Biochemist: The target is a DsrE/DsrF-like family protein from Bacillales: MHIGIMITAAPGSASLFTAERLIRAVLARQWNISLFFMDNGVQAMNRFLPLLTDGQPPSSENRLQCIVCAHNCEERGIQISSEIKAGSQADWARIVNEAERVMVFG

The starting binder is a nanobody, numbered sequentially: QVQLVESGGGSVQAGGSLRLSCAASGSTSRILNYGWFRQAPGKEREGVAALFTADGSTYYADSVKGRFTVSLDNAKNTVYLQMNSLKPEDTALYYCAAYVRIGSSGGVSEYTKYWGQGTQVTVSA

Structure prediction before any mutation:
Amino acid sequence: MHIGIMITAAPGSASLFTAERLIRAVLARQWNISLFFMDNGVQAMNRFLPLLTDGQPPSSENRLQCIVCAHNCEERGIQISSEIKAGSQADWARIVNEAERVMVFG
Amino acid sequence: QVQLVESGGGSVQAGGSLRLSCAASGSTSRILNYGWFRQAPGKEREGVAALFTADGSTYYADSVKGRFTVSLDNAKNTVYLQMNSLKPEDTALYYCAAYVRIGSSGGVSEYTKYWGQGTQVTVSA
């Protein structure tokens, strides 16, 4: 199962708590997630870093991919963490094409 | 909710062209994107092309880039796949798919993929 997730919600939005809980549940089931940050959501990317470095499941595969819109980061003066791929809407298009389910957290 | 019907498949010699159509009906205003997929005998289904309805942006698999073009006629809710310079390796059952919004609440939107029945493309050497 591959789930695509877009985050556009700013830090402090209630939907970010829901997204984090969903991602943890999906990873516990050994499903794949592609997580894409854009617009005001780029401000939230560092909140999700523990899921990449600390909270990985014991499975043999890294099932969480994180990508952030580089243009939106530049507009806001935000430096992209080394754990997160700098990308664009072309990466989101690929995620949507590959995933079985897509969710947008705004 | 959304029904997708492909047409335009057939047999053609290598180097030829075909144009596939996918007519969408139902709740078409909720479609995020259209995708073309194909499955050759004994192989997994693979994504070939996609078109996003909001801005018309497109995506192509490397194996078809430069040869295939996806387009949308909004008035007819019909997405097309123009296939040029066809090769025997393009022989497959071609599917249309659409991501459709199935829910929206509390700042969260959910989309799922709907599939057509497929149309056969056969390319002879």

Structural biologist: Every structure and outcome here is a model's prediction, not an experimental result.

Biochemist: The binder's V108, in CDR3, rests against the target's F105. How would V108->W fare?

Structural biologist: Likely on par with the start, which remains the baseline. Tryptophan keeps F105 and reaches the target's M103, to no apparent benefit.

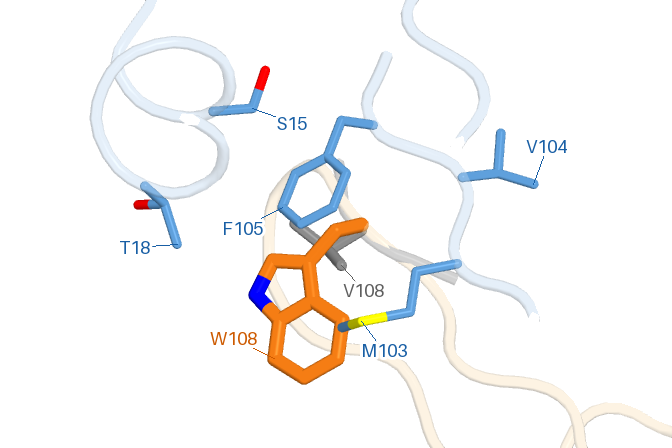
V108->W near target S15, T18 and M103 to F105, with the old side chain gray, the new orange and target residues blue. Only one of the repeated predictions is pictured each time, with dashes for its possible hydrogen bonds; a bond that most other predictions lack is treated as absent in the text.

Biochemist: Y99 in CDR3 touches the target's V96, R101 and V102 and hydrogen-bonds to its A99 backbone. How would Y99->V change the interaction?

Structural biologist: It likely wouldn't, so tyrosine stays. Valine keeps only V96 and V102. The binder's K113 gains contact with target N97, while its E110 stops packing against target R101.

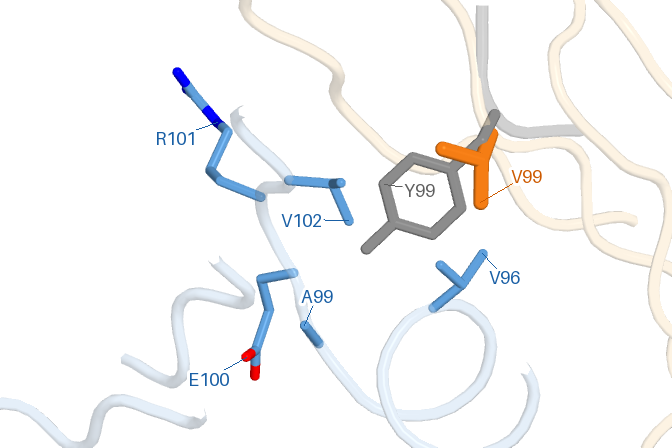
Y99->V beside target V96 and A99 to V102.

Biochemist: L32 in CDR1 has no steady target contact. Is L32->Y worth it?

Structural biologist: Probably, yes: a large gain in binding is predicted, and this mutant becomes the baseline. Tyrosine hydrogen-bonds to the target's W92, and the binder's N33 now meets target V96. The long, polar-tipped side chain seems to anchor CDR1 to that helix.

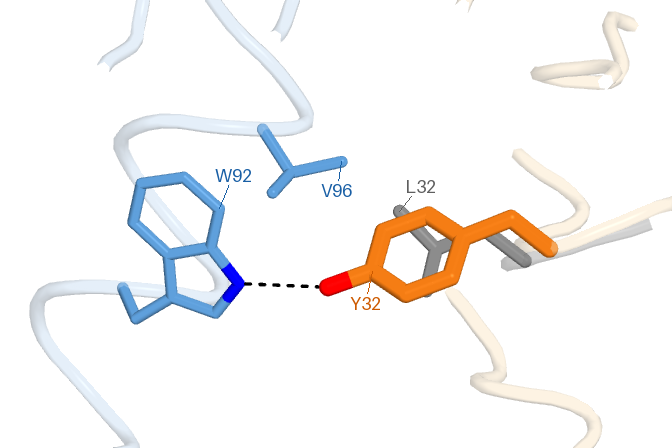
L32->Y with target W92 and V96.

Biochemist: Y111 in CDR3 pairs backbones with the target's V102 and lies against V102 and V104. Does Y111->L weaken or strengthen the grip?

Structural biologist: It is predicted to weaken it greatly, leaving no reliable pose. Leucine could make the same backbone bond, so the ring's coverage of those valines probably matters.

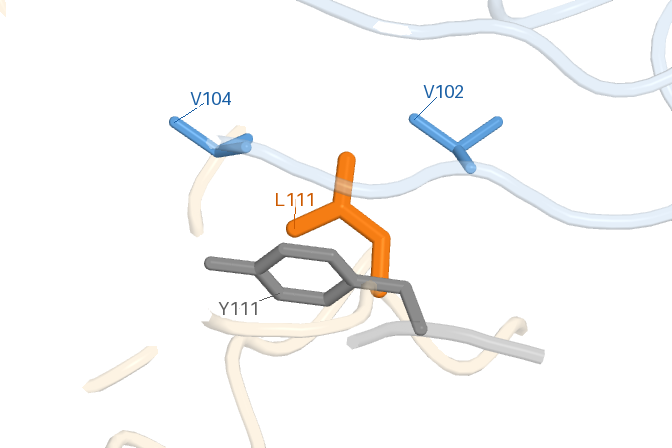
Y111->L with target V102 and V104.

Biochemist: G107 in CDR3 shares a backbone hydrogen bond with the target's G106. Does the G107->Y mutant hold on as well?

Structural biologist: No, it is expected to hold less well. The bond survives, tyrosine reaches target A14 and S15, and the binder's Y59 hydrogen-bonds to target Q89. Perhaps losing glycine's flexibility outweighs those additions.

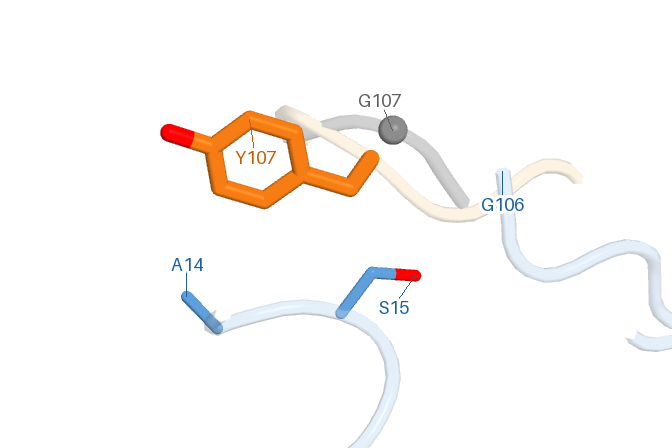
G107->Y with target A14, S15 and G106.

Biochemist: How would Y111->H fare, putting a different ring against the target's V102 and V104?

Structural biologist: Likely far worse than the baseline, with no trustworthy pose. Histidine is smaller and more polar, presumably a poor cover for valines.

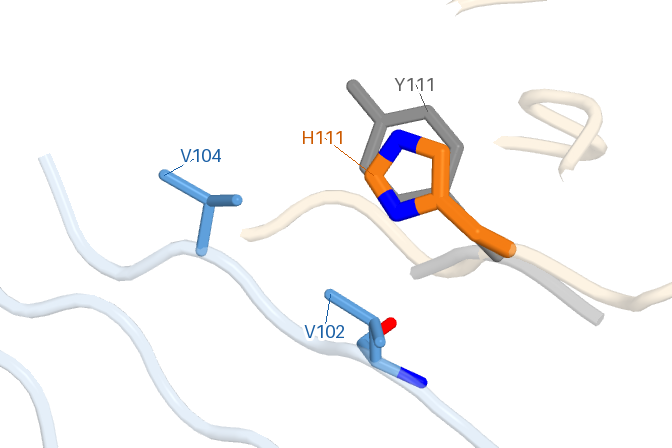
Y111->H with target V102 and V104.

Biochemist: G35 in CDR1 just grazes the target's N97. What would G35->W do to the interaction?

Structural biologist: It would weaken it sharply, by prediction, and the binder finds no convincing placement. There is probably no room for so large a ring.

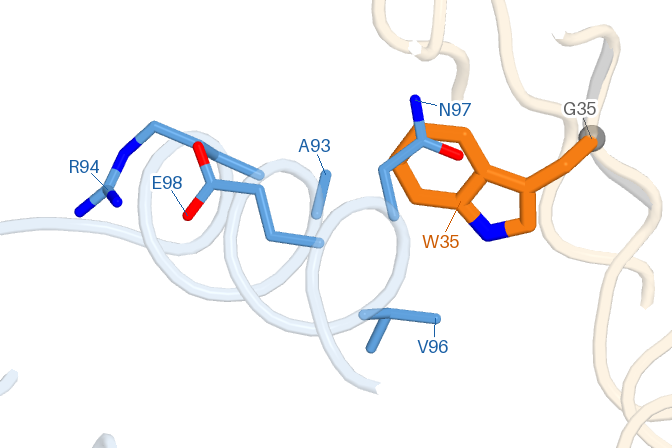
G35->W laid onto the earlier pose, with target A93, R94 and V96 to E98.

Biochemist: S109 in CDR3 pairs backbones with the target's V104. Is S109->K worthwhile?

Structural biologist: Probably, since a gain in binding is predicted, and it joins the baseline. Lysine keeps the same bond, while the binder's N33 loses target V96. The contacts don't explain the gain.

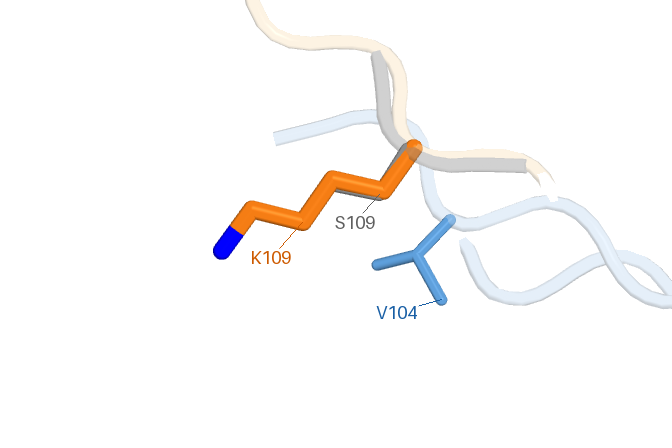
S109->K with target V104.

Biochemist: Y99 now hydrogen-bonds to the backbone of target V96 and A99, and touches V96, E100, R101 and V102. Does Y99->V loosen or tighten this baseline's grip?

Structural biologist: The prediction is tighter, so we keep it. Valine touches only V96, but the binder's N33 regains V96, its Y111 packs against V104, and its K113 bonds to the V96 backbone. A smaller residue may let its neighbours settle closer. The same edit was neutral before Y32 and K109 arrived, so context matters.

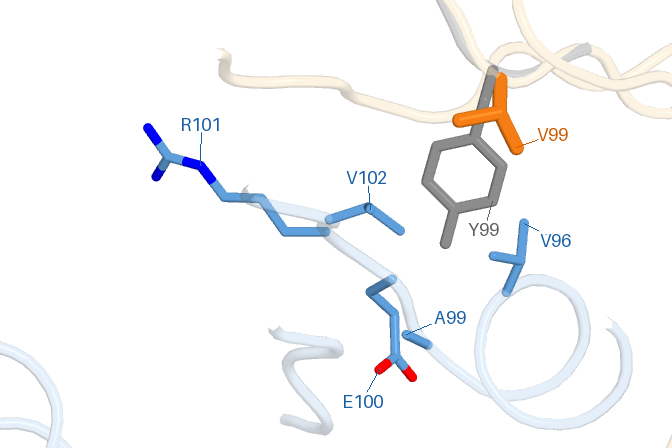
Y99->V with target V96 and A99 to V102.

Biochemist: Back at G35, which brushes the target's N97, does the G35->N mutant hold on as well?

Structural biologist: No, its predicted hold is far weaker, although asparagine hydrogen-bonds to N97. Together with tryptophan, that suggests added bulk crowds this spot.

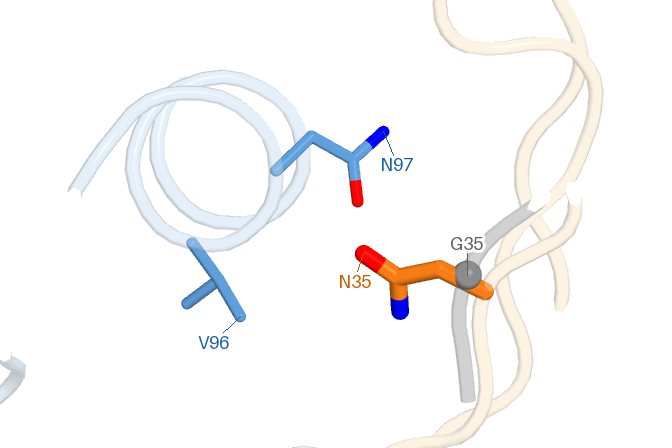
G35->N with target V96 and N97.

Biochemist: How would Y111->K compare, replacing the ring that lies on the target's V102 and V104?

Structural biologist: Likely much worse, and no dependable pose emerges. A flexible, charged chain seems ill suited to that nonpolar patch.

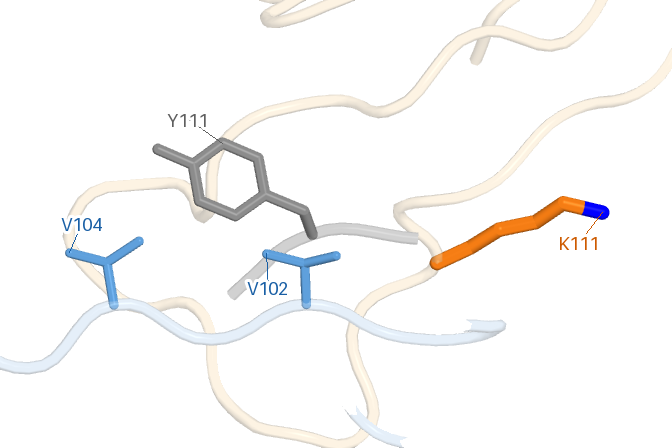
Y111->K laid onto the earlier pose, with target V102 and V104.

Biochemist: N33 in CDR1 sits against the target's V96. How would N33->L alter the interaction?

Structural biologist: It is expected to weaken it greatly. Leucine still touches V96, but the binder's F52 in CDR2 no longer does. Leucine may displace that ring, despite being a natural partner for valine.

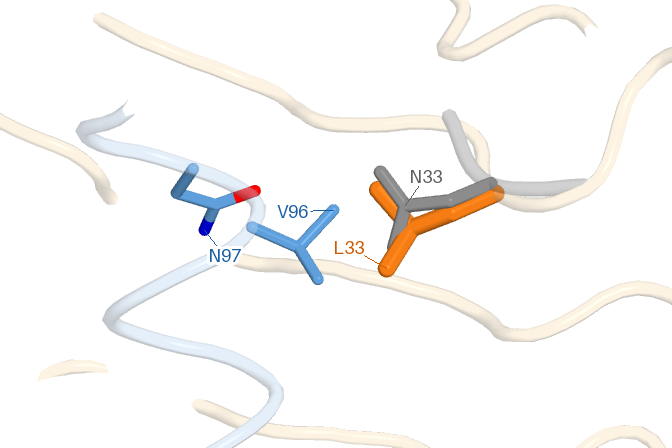
N33->L with target V96 and N97.

Biochemist: Y32 hydrogen-bonds to the target's W92. Is Y32->V worth making?

Structural biologist: Probably not; binding is predicted to fall steeply, with no credible pose. Valine has neither the reach nor the hydroxyl, which likely costs the anchor.

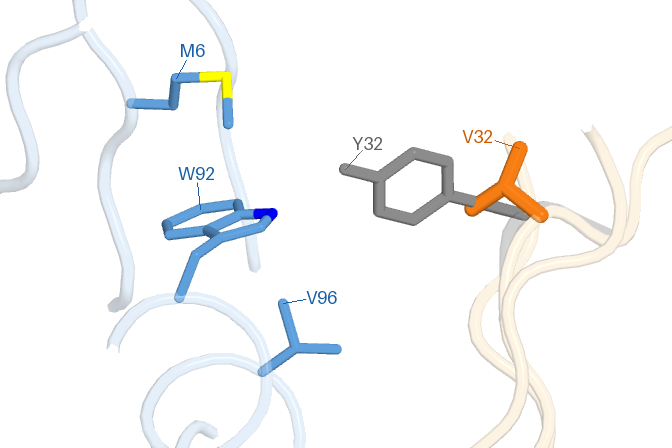
Y32->V laid onto the earlier pose, with target M6, W92 and V96.

Biochemist: The binder's own R101, in CDR3, makes no lasting target contact. Does R101->L weaken or strengthen the grip?

Structural biologist: Neither; the predicted grip is essentially unchanged, and arginine stays. Leucine makes no steady contact either.

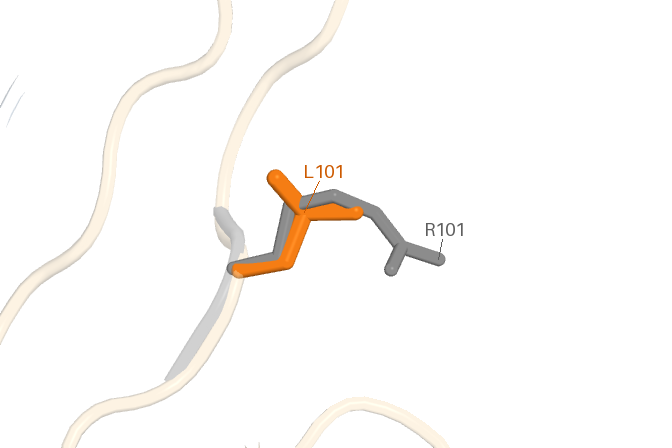
R101->L, with no target residue close enough to draw.

Biochemist: The binder's G103, in the same loop, also lacks a steady contact. Does the G103->S mutant hold on as well?

Structural biologist: Yes, just as well by prediction, so the baseline stands. Serine also stays clear of the target, which probably explains the tolerance.

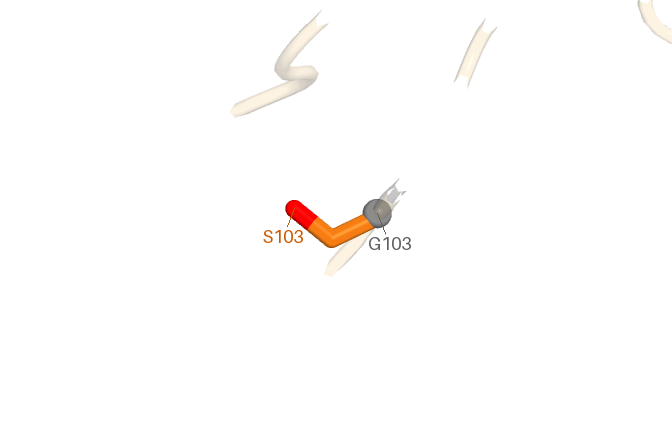
G103->S, with no target residue close enough to draw.

Biochemist: K109 pairs backbones with the target's V104. How would K109->R fare?

Structural biologist: Likely level with the baseline, so lysine stays. Arginine keeps the bond and packs against V104, while the binder's Y111 loses that contact. Either long, basic side chain seems acceptable.

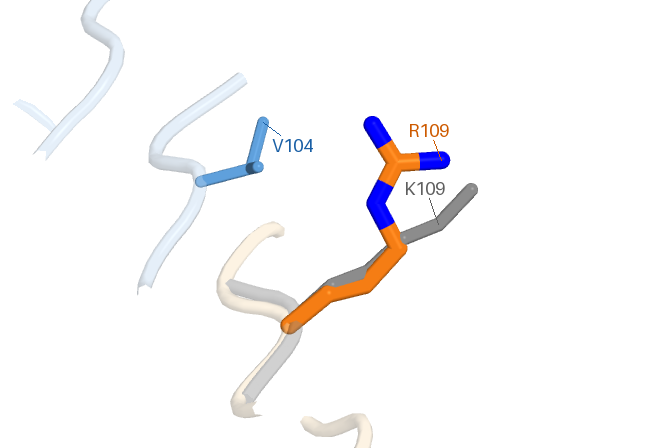
K109->R with target V104.

Biochemist: And how would Y111->R affect the interaction, where tyrosine covers the target's V102 and V104?

Structural biologist: It would weaken it severely in the predictions, leaving the pose uncertain. Like leucine, histidine and lysine, arginine apparently cannot replace that broad, largely nonpolar ring.

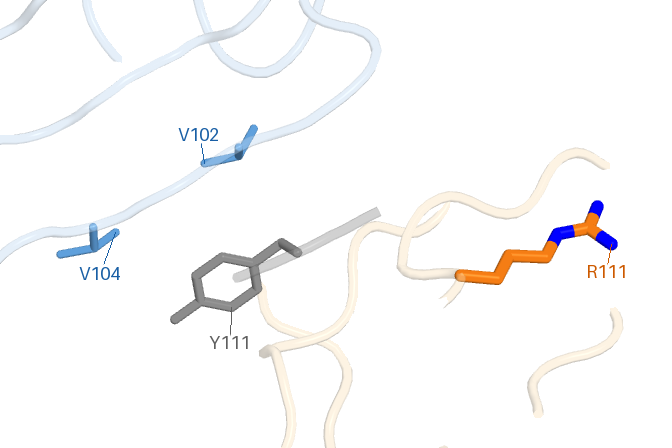
Y111->R laid onto the earlier pose, with target V102 and V104.

Biochemist: Y32 has its hydrogen bond to the target's W92. Is Y32->L worth it on this baseline?

Structural biologist: Probably not; a large drop in binding is predicted. The restored leucine only skims target V96 and lacks the W92 bond, so the later edits apparently cannot compensate for losing tyrosine.

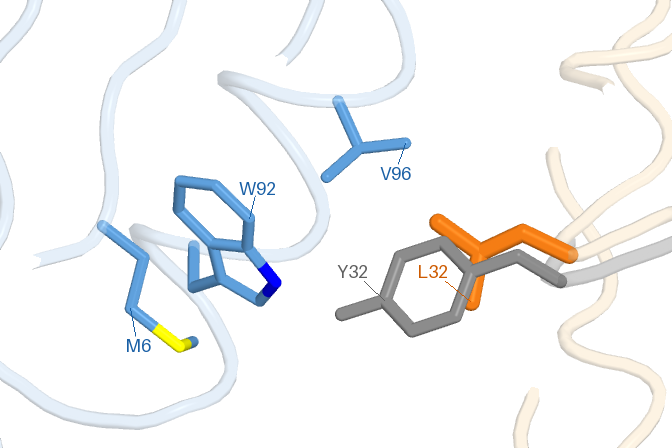
Y32->L with target M6, W92 and V96.

Biochemist: Which design comes out best?

Structural biologist: The one carrying L32->Y, S109->K and Y99->V, predicted to bind far better than the start, with a confidently modelled interface: QVQLVESGGGSVQAGGSLRLSCAASGSTSRIYNYGWFRQAPGKEREGVAALFTADGSTYYADSVKGRFTVSLDNAKNTVYLQMNSLKPEDTALYYCAAVVRIGSSGGVKEYTKYWGQGTQVTVSA

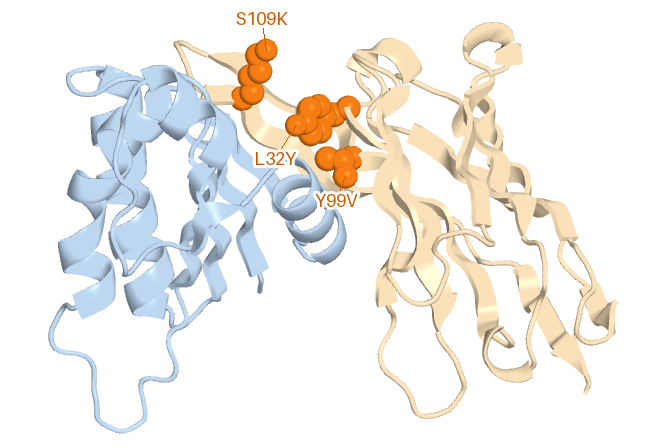
The final complex, target pale blue and binder pale orange, with side chains that differ from the start as orange spheres.

Biochemist: So what does this target want from a binder?

Structural biologist: The predictions favor gripping a strand and a helix together. Along the strand and its end, binder positions 107, 109 and 111 pair backbones with target G106, V104 and V102. Glycine suits 107, lysine or arginine 109, and tyrosine 111, covering the valines. The binder's V108 rests on target F105, and its E110 forms a salt bridge with target R101.

On the helix, they favor tyrosine at 32 bonding to target W92, with asparagine at 33 and, once Y32 and K109 are present, valine at 99 against target V96. The binder's F37, F52 and Y59 add aromatic packing and its K113 bonds to the target backbone, though none of these is varied here.

They argue against adding bulk at 35 or 107, putting leucine at 33, or giving up either tyrosine at 32 or 111. An extra contact alone is no promise of better predicted binding.